The starting design was an antibody Fv modelled against Lin-28 homolog B, an RNA-binding protein. Its VH domain covered an aromatic face formed by the target's strands, while VL met loops rich in arginine and lysine. All structures and binding outcomes described here were computed, not measured.

Target sequence: VLILSTAFFYVVCTCDEEPFEPILAGSGYCKWFNVRMGFGFISMTSSEGKPVDPPLDVFVHQSKLVMEGFRSLREGEQVEFTFKRSSKGLESLRVTGPGGGPCSGSDRRPKGKAPPLKHHFKGIIDHH

Starting design: VH: EVQLQESGPSLVKPSQTLSLTCSVTGDGWAPYFPSWIRKFPGNKLEYMGYIIYDGSTDYHPSLKSRISITRDTSKNQHYLQLSSVTTEDTATYYCANPEMEYWGEGTLVTVSA VL: DIVLTQSPATLSVTPGDSVSLSCRASQSISDFLHWYQQKSHESPRLLIKYASTRLSGIPSRFSGSGSGTDFTLSINSVETEDFGMYFCQQDYEDPLTFGGGTKLEIK

Structure prediction before any mutation:
């Protein structure tokens, strides 16, 4: 019973984190971002200071964007970011504009889908 | 390049559950974001809903009580279930990627007694 | 729900003609308007996103314009492969809705 409980607890606690995937730095531009759904893709053109050709797609969720207000990207916007490989593909962890400043974002504002402006803490809103 | 293909029965009786499969070909994130759309007789299109990368769903409000979209990413498959069907659910059913740029071929489902 | 009204319902033309297809929204949807083509026995094909952005691979004879409530898809010099159904679609507000379509047919 105790061993089964311990094994069960261990299995529950091992879902998840891929601690052996390195966190890498990249740069590129927003390929597309759906402001209604709150996610999109970055075309990565540089990884760890080396060119990436052809560009690789990196998933981006609005919760990873460093900016005030409505978190979004504009198609073509230049970005810098950290990312990792996950079971789904490349995934951004923190996304800024050039030089580490805030993202510019999209002017598009759908009704009833975008997070309210009062939720501007990076990485908190809509993470679930 | 993403390719999608719907499959399932073409005839369903009223009050039964319509069950369809979308098979997705593509690498990386392609299998994680299907949407479902249907086209009624008379060329009327209806967006049904989607499932996204984290497994959460968003359904058309008129379908919420009857619809379920699920997935098995190990098989690159997504599933639509629509319960308690009536003849008004007769349509061609499509799956598509999130931007609705790539659509499957569609499958006609007829609901008839 | 946002209603998209497409007009005309049918447009009969000769190849080489230039045409405009109308989509009117029941309320402002900014530029959240997308255009699809569906030929006989084919699936819909996205042509234009966000009112005016043509997708890669779409011929330049297709163009979109408008914002707010009034939107237009223009086809300069219709070709024989252009005949079929055209739908507009909005994703400004839930539920996502489509227009009733315009059939482009040979005169």
């Amino acid at each position: 019973v105790l061993i089964l409980s311990t094994a069960f607890f261990y299995v529950v606690c091992t879902c998840d984190e891929e601690p052996f995937e390195p966190i890498l730095a990249g740069s590129g531009y927003c390929k597309w971002f759906n402001v209604r759904m709150g996610f999109g893709f970055i075309s990565m053109t540089s990884s760890e200071g080396k060119p990436v050709d052809p560009p690789l797609d990196v998933f981006v969720h609005q919760s990873k964007l460093v900016m005030e207000g409505f978190r979004s990207l504009r198609e073509g916007e230049q970005v810098e970011f950290t990312f990792k490989r996950s079971s789904k593909g490349l995934e951004s962890l923190r996304v800024t504009g050039p030089g580490g400043g805030p993202c510019s974002g999209s002017d598009r504002r759908p009704k009833g889908k975008a997070p309210p402006l009062k939720h501007h803490f990076k990485g908190i809103i809509d993470h679930h | 390049e993403v390719q999608l293909q719907e499959s399932g029965p073409s005839l369903v009786k009223p009050s039964q559950t319509l069950s369809l499969t979308c098979s997705v070909t593509g690498d990386g994130w392609a299998p994680y974001f299907p949407s479902w759309i249907r086209k009624f007789p008379g060329n009327k299109l209806e967006y049904m809903g989607y499932i996204i990368y984290d497994g959460s769903t968003d359904y058309h409000p008129s379908l919420k009580s009857r619809i379920s979209i699920t997935r098995d990413t190990s098989k690159n498959q997504h599933y639509l279930q629509l319960s308690s069907v009536t003849t008004e659910d007769t349509a061609t059913y499509y799956c598509a990627n999130p931007e609705m740029e790539y659509w499957g071929e569609g499958t006609l489902v007829t609901v008839s007694a | 729900d946002i209603v998209l009204t497409q007009s005309p319902a049918t447009l009969s033309v000769t190849p080489g003609d230039s045409v405009s297809l109308s989509c009117r929204a029941s309320q402002s949807i900014s530029d959240f308007l997308h255009w699809y083509q569906q030929k006989s026995h084919e699936s819909p094909r996205l042509l234009i996103k966000y009112a005016s952005t043509r997708l890669s691979g779409i011929p330049s004879r297709f163009s979109g314009s408008g914002s707010g409530t009034d939107f237009t898809l223009s086809i300069n010099s219709v070709e024989t492969e252009d005949f079929g159904m055209y739908f507009c679609q909005q994703d400004y507000e839930d539920p996502l809705t489509f227009g009733g379509g315009t059939k482009l047919e040979i005169k």

Numbering runs sequentially along each chain; binder residues are marked VH or VL, and unmarked residues are the target's. VH W29 lay against F41, F59 and the stretch from K88 to E91, with VH F33 and VH Y53 covering F39 and F59. VL F32 rested against V35, R108, R109 and P110. Salt bridges linked VL D31 to R108, VL E93 to K111 and VL K49 to E75, among others.

With VL Y92N installed, the first candidate was predicted to bind about as well as the start. This CDR-L3 position kept its backbone hydrogen bond to K111 but lost the ring's contact with P110 and K111, and the VL E93 salt bridge disappeared. Those contacts apparently mattered little, and the start remained the working design.

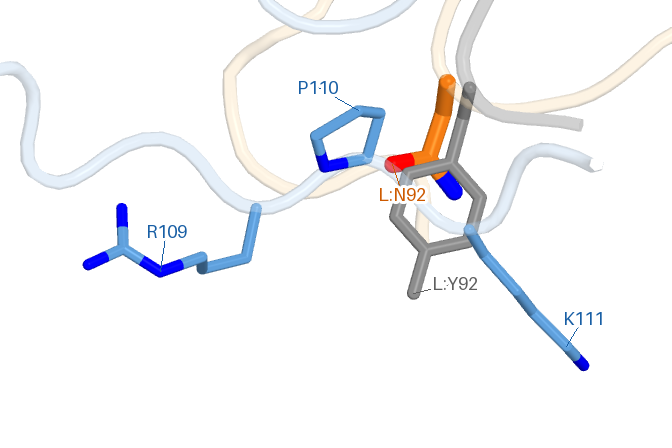
VL Y92N beside target R109, P110 and K111, with the old side chain gray, the new one orange and target residues blue. Only one of the repeated predictions is pictured each time, with dashes for its possible hydrogen bonds; a bond that most other predictions lack is treated as absent in the text.

For VH P98I, the takeaway was that predicted binding improved. Both residues touched M37 from CDR-H3, and a few contacts elsewhere were lost, so the contacts did not explain the gain. Isoleucine may have suited the nonpolar methionine better, or freed a backbone restrained by proline. The mutation entered the working design.

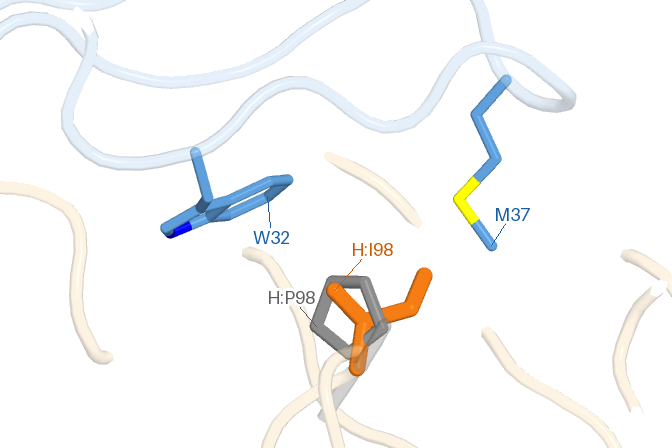
VH P98I with target W32 and M37.

VH Y32A with VL F32D, compared with the working design, produced far looser predicted binding. VH A32 touched W32 where the tyrosine had met K88, and VL D32 exchanged packing against V35, R108 and R109 for salt bridges to R108 and K111. The pose shifted, and VH F33 lost F59. Charge pairing apparently could not make up for the missing rings, and neither mutation was kept.

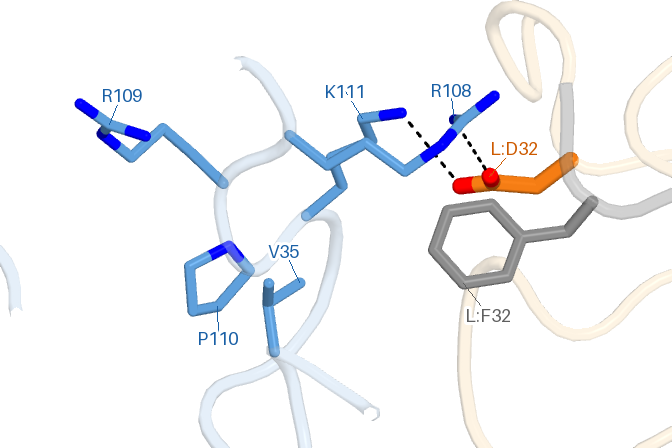
VL F32D among target V35, R108, R109, P110 and K111.

When it came to VL F32E alone, modelled binding got worse. The glutamate in CDR-L1 only grazed R108, and VH E99 lost its hydrogen bond to N34. Despite its positive charge, this patch seemed to prefer a ring that could lie against valine and the arginine side chains. The phenylalanine stayed.

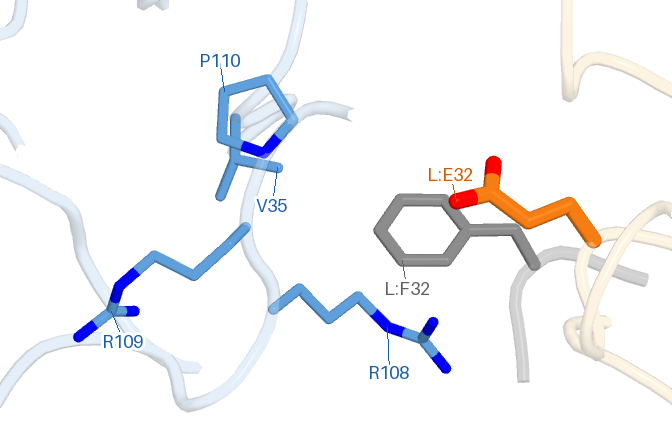
VL F32E near target V35, R108, R109 and P110.

Calculations indicated that VH P31S with VL D94L favored complex formation. VH position 31, in CDR-H1, had no lasting target contact in either form. In CDR-L3, leucine gave up a salt bridge to R36 for a glancing touch, while VH W29 regained contact with E91. Loop relaxation or a lower cost of shedding water might have contributed, but neither mutation could be credited alone. Both were carried forward.

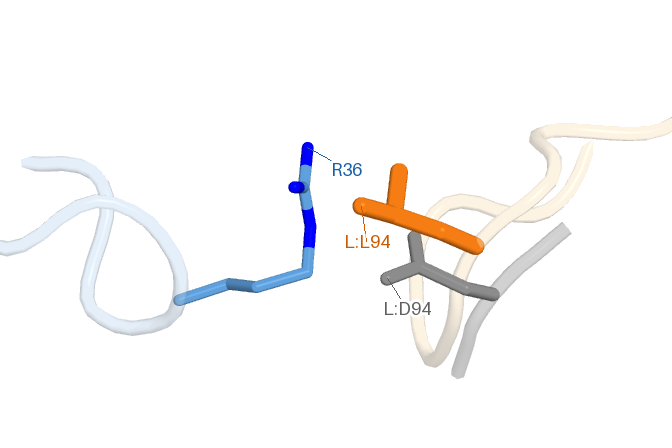
VL D94L beside target R36.

With VL K49S and VL L96N installed, the next candidate was predicted to be an inferior binder. Serine removed the framework salt bridge to E75, and asparagine lost the leucine's marginal contact with R36. The salt bridge was plausibly the larger loss, though it was not tested separately. The pair was dropped.

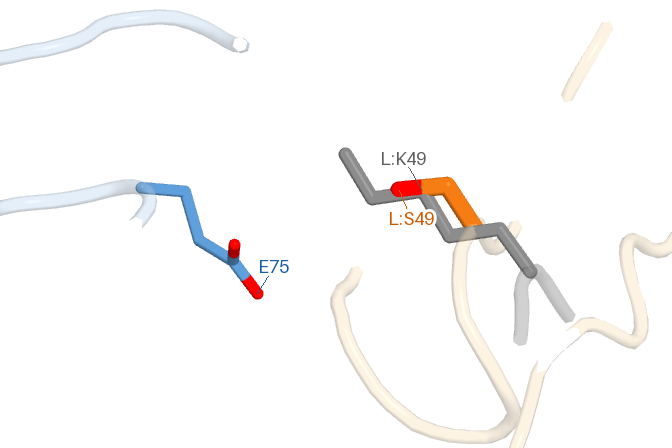
VL K49S beside target E75.

The result for VH P34I with VH D58N was an improvement in predicted binding. Neither position, in CDR-H1 and CDR-H2 respectively, held a persistent target contact before or after. VH W29 lost E91 and VH Y53 lost its hydrogen bond to H61, leaving the gain unexplained by contacts. An effect on loop shape was possible. Both mutations joined the working design.

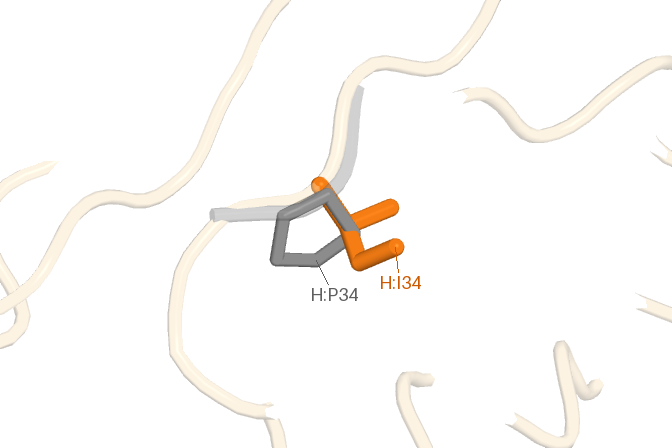
VH P34I, with no target residue close enough to be drawn.

Set against that working design, VL F32D with VL Y50T gave much looser computed binding. The aspartate formed a salt bridge to R108 but surrendered the phenylalanine's broader packing, and the threonine in CDR-L2 scarcely reached the arginine that tyrosine had lain against. R108 appeared better served by aromatic neighbors than by another acid, perhaps because VL D31 already supplied one. Neither mutation was retained.

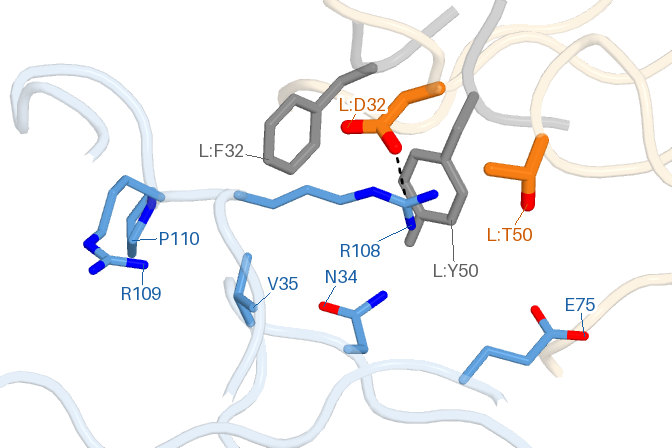
VL F32D and VL Y50T with target N34, V35, E75, R108, R109 and P110.

As for VH E99Q with VL Y92D, predicted binding stayed about where it was. The glutamine remained against W32 without the glutamate's hydrogen bond. The aspartate traded packing against P110 and K111 for a salt bridge to K111, and VL F32 lost R109. VL position 92 again seemed tolerant of a small polar residue, and the working design was unchanged.

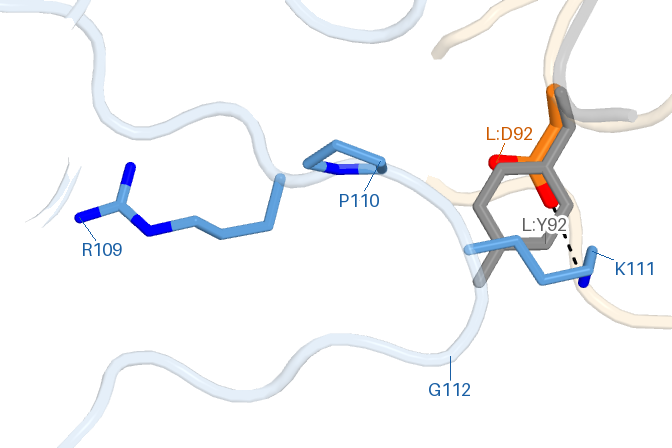
VL Y92D beside target R109, P110, K111 and G112.

Calculations on VH F33W with VL F32W indicated that the pair strongly disfavored complex formation. In CDR-H1, VH F33 had spanned F39, F41 and F59, whereas tryptophan reached only F41, and VH W29 lost its packing against L90. VL W32 kept the earlier contacts and added P110. This suggested a poor fit mainly on the VH side, without clearing the VL mutation. Both were discarded.

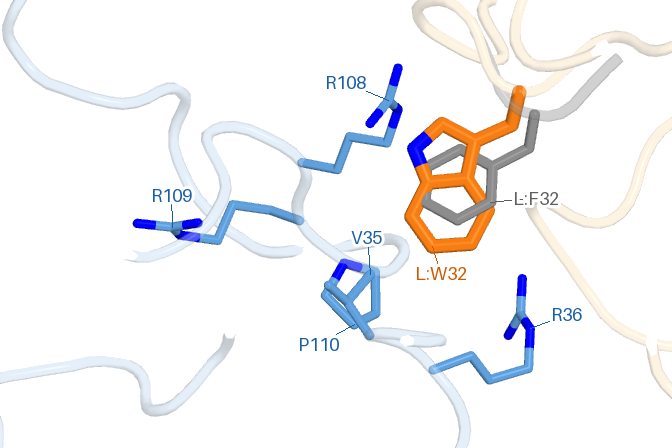
VL F32W among target V35, R36, R108, R109 and P110.

Carrying VH W29Y and VH Y53M, the Fv was expected to be a weaker binder. VH Y29 kept the tryptophan's neighbors and replaced its hydrogen bond to the L90 backbone with bonds to S86, E91 and the K88 backbone. The methionine in CDR-H2 held F59 but left F39 for K88, while VH F33 lost F41 and VH I52 lost F39. The added hydrogen bonds apparently did not offset the disturbed aromatic packing, and the candidate was set aside.

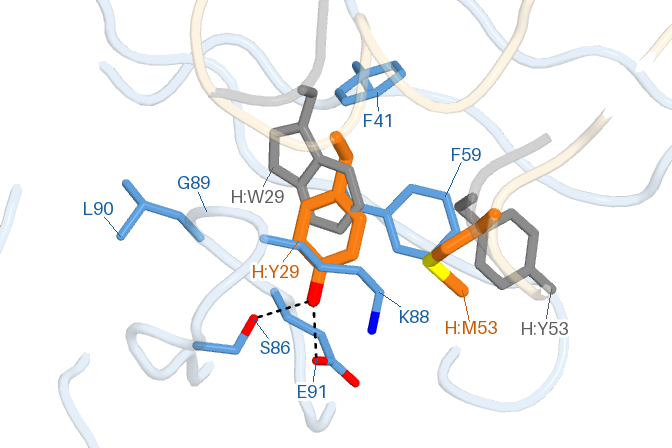
VH W29Y and VH Y53M with target F41, F59, S86 and K88 through E91.

For VH E99Q alone, the finding was that modelled binding held roughly steady. The CDR-H3 side chain still lay against W32 but no longer hydrogen-bonded to it, suggesting that neither the bond nor the charge contributed much on balance. The working design kept its glutamate.

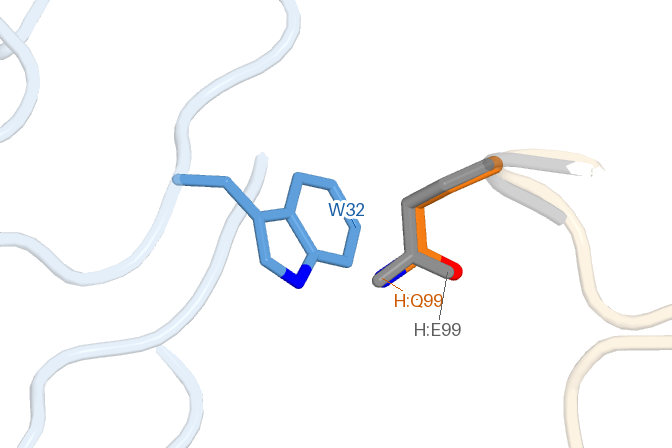
VH E99Q beside target W32.

VH F33P with VL L94Y, relative to the working design, yielded far weaker predicted binding. Proline retained F39 but lost F41 and F59, while tyrosine gained packing and a hydrogen bond with R36. The likeliest reading was that uncovering the target's phenylalanines, perhaps with added strain in CDR-H1, outweighed anything gained at R36. Neither mutation was adopted.

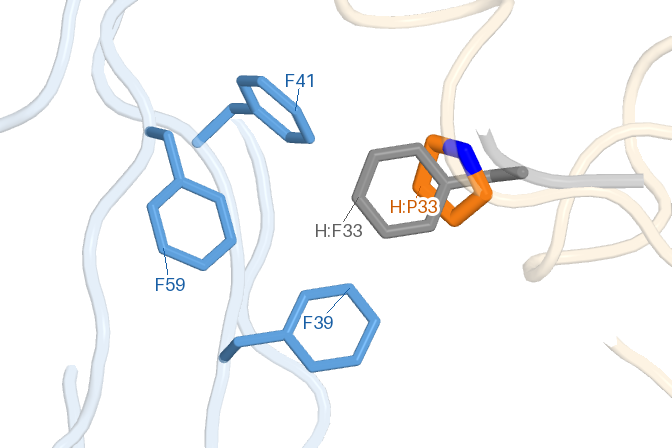
VH F33P facing target F39, F41 and F59.

In the case of VH F33W with VL K49Y, computed binding got worse. Tryptophan again touched only F41, and tyrosine replaced the salt bridge to E75 with a hydrogen bond and packing. Either could have been responsible, although the repeated loss of F39 and F59 suggested that the larger ring fitted poorly. The working design stood.

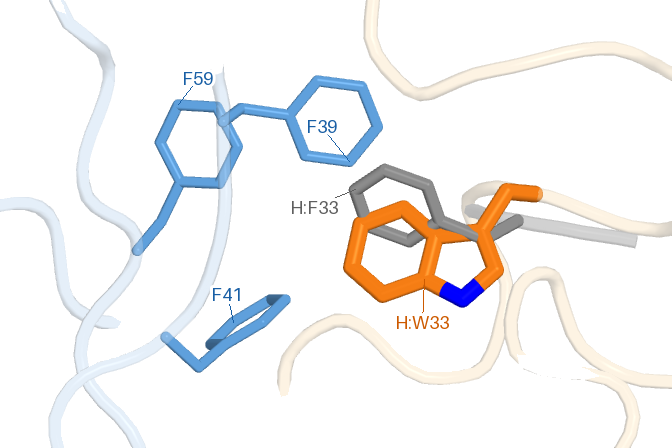
VH F33W facing target F39, F41 and F59.

For VH Y32L with VH Y53Q, calculations indicated that complex formation was strongly disfavored. Leucine preserved the CDR-H1 contact with K88, but glutamine lost F39 and only brushed F59. A flexible amide was probably a poor substitute for a ring on this nonpolar face, though the leucine may have shared the cost. The pair was not kept.

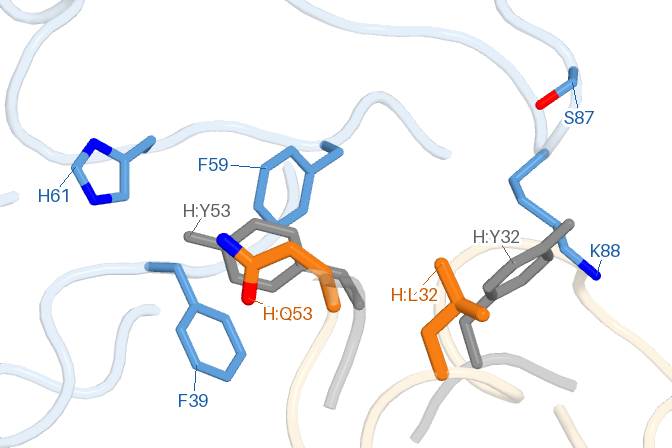
VH Y53Q and VH Y32L with target F39, F59, H61, S87 and K88.

The best design overall was therefore the working design carrying VH P31S, VH P34I, VH D58N, VH P98I and VL D94L. It was predicted to bind far better than the start, with a confidently modelled interface.

Final design: VH: EVQLQESGPSLVKPSQTLSLTCSVTGDGWASYFISWIRKFPGNKLEYMGYIIYDGSTNYHPSLKSRISITRDTSKNQHYLQLSSVTTEDTATYYCANIEMEYWGEGTLVTVSA VL: DIVLTQSPATLSVTPGDSVSLSCRASQSISDFLHWYQQKSHESPRLLIKYASTRLSGIPSRFSGSGSGTDFTLSINSVETEDFGMYFCQQDYELPLTFGGGTKLEIK

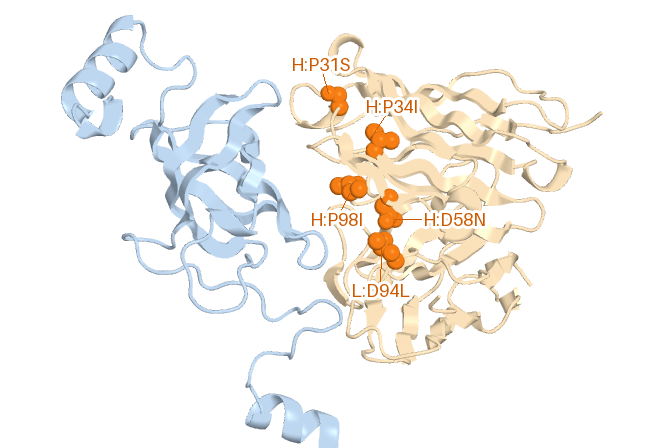
The whole final complex, with the target pale blue, the binder pale orange and side chains that differ from the start as orange spheres.

For this target, the predictions favored aromatic cover of F39, F41 and F59, supplied by VH W29, VH F33 and VH Y53, with VH Y32 beside K88 and a hydrophobic VH I98 against W32 and M37. On the basic loop they favored VL F32 and VL Y50 around R108, with VL K49 paired to nearby E75. Apart from VH I98 and VL F32, these preferences were inferred from paired mutations, as was the benefit of VH S31, VH I34, VH N58 and VL L94, which had little or no target contact. VL position 92 accepted asparagine or aspartate, and VH position 99 accepted glutamine. The predictions argued against replacing VL F32 with an acid to match the target's charge, putting tryptophan or proline at VH position 33, and giving up central ring contacts even where new hydrogen bonds or salt bridges appeared.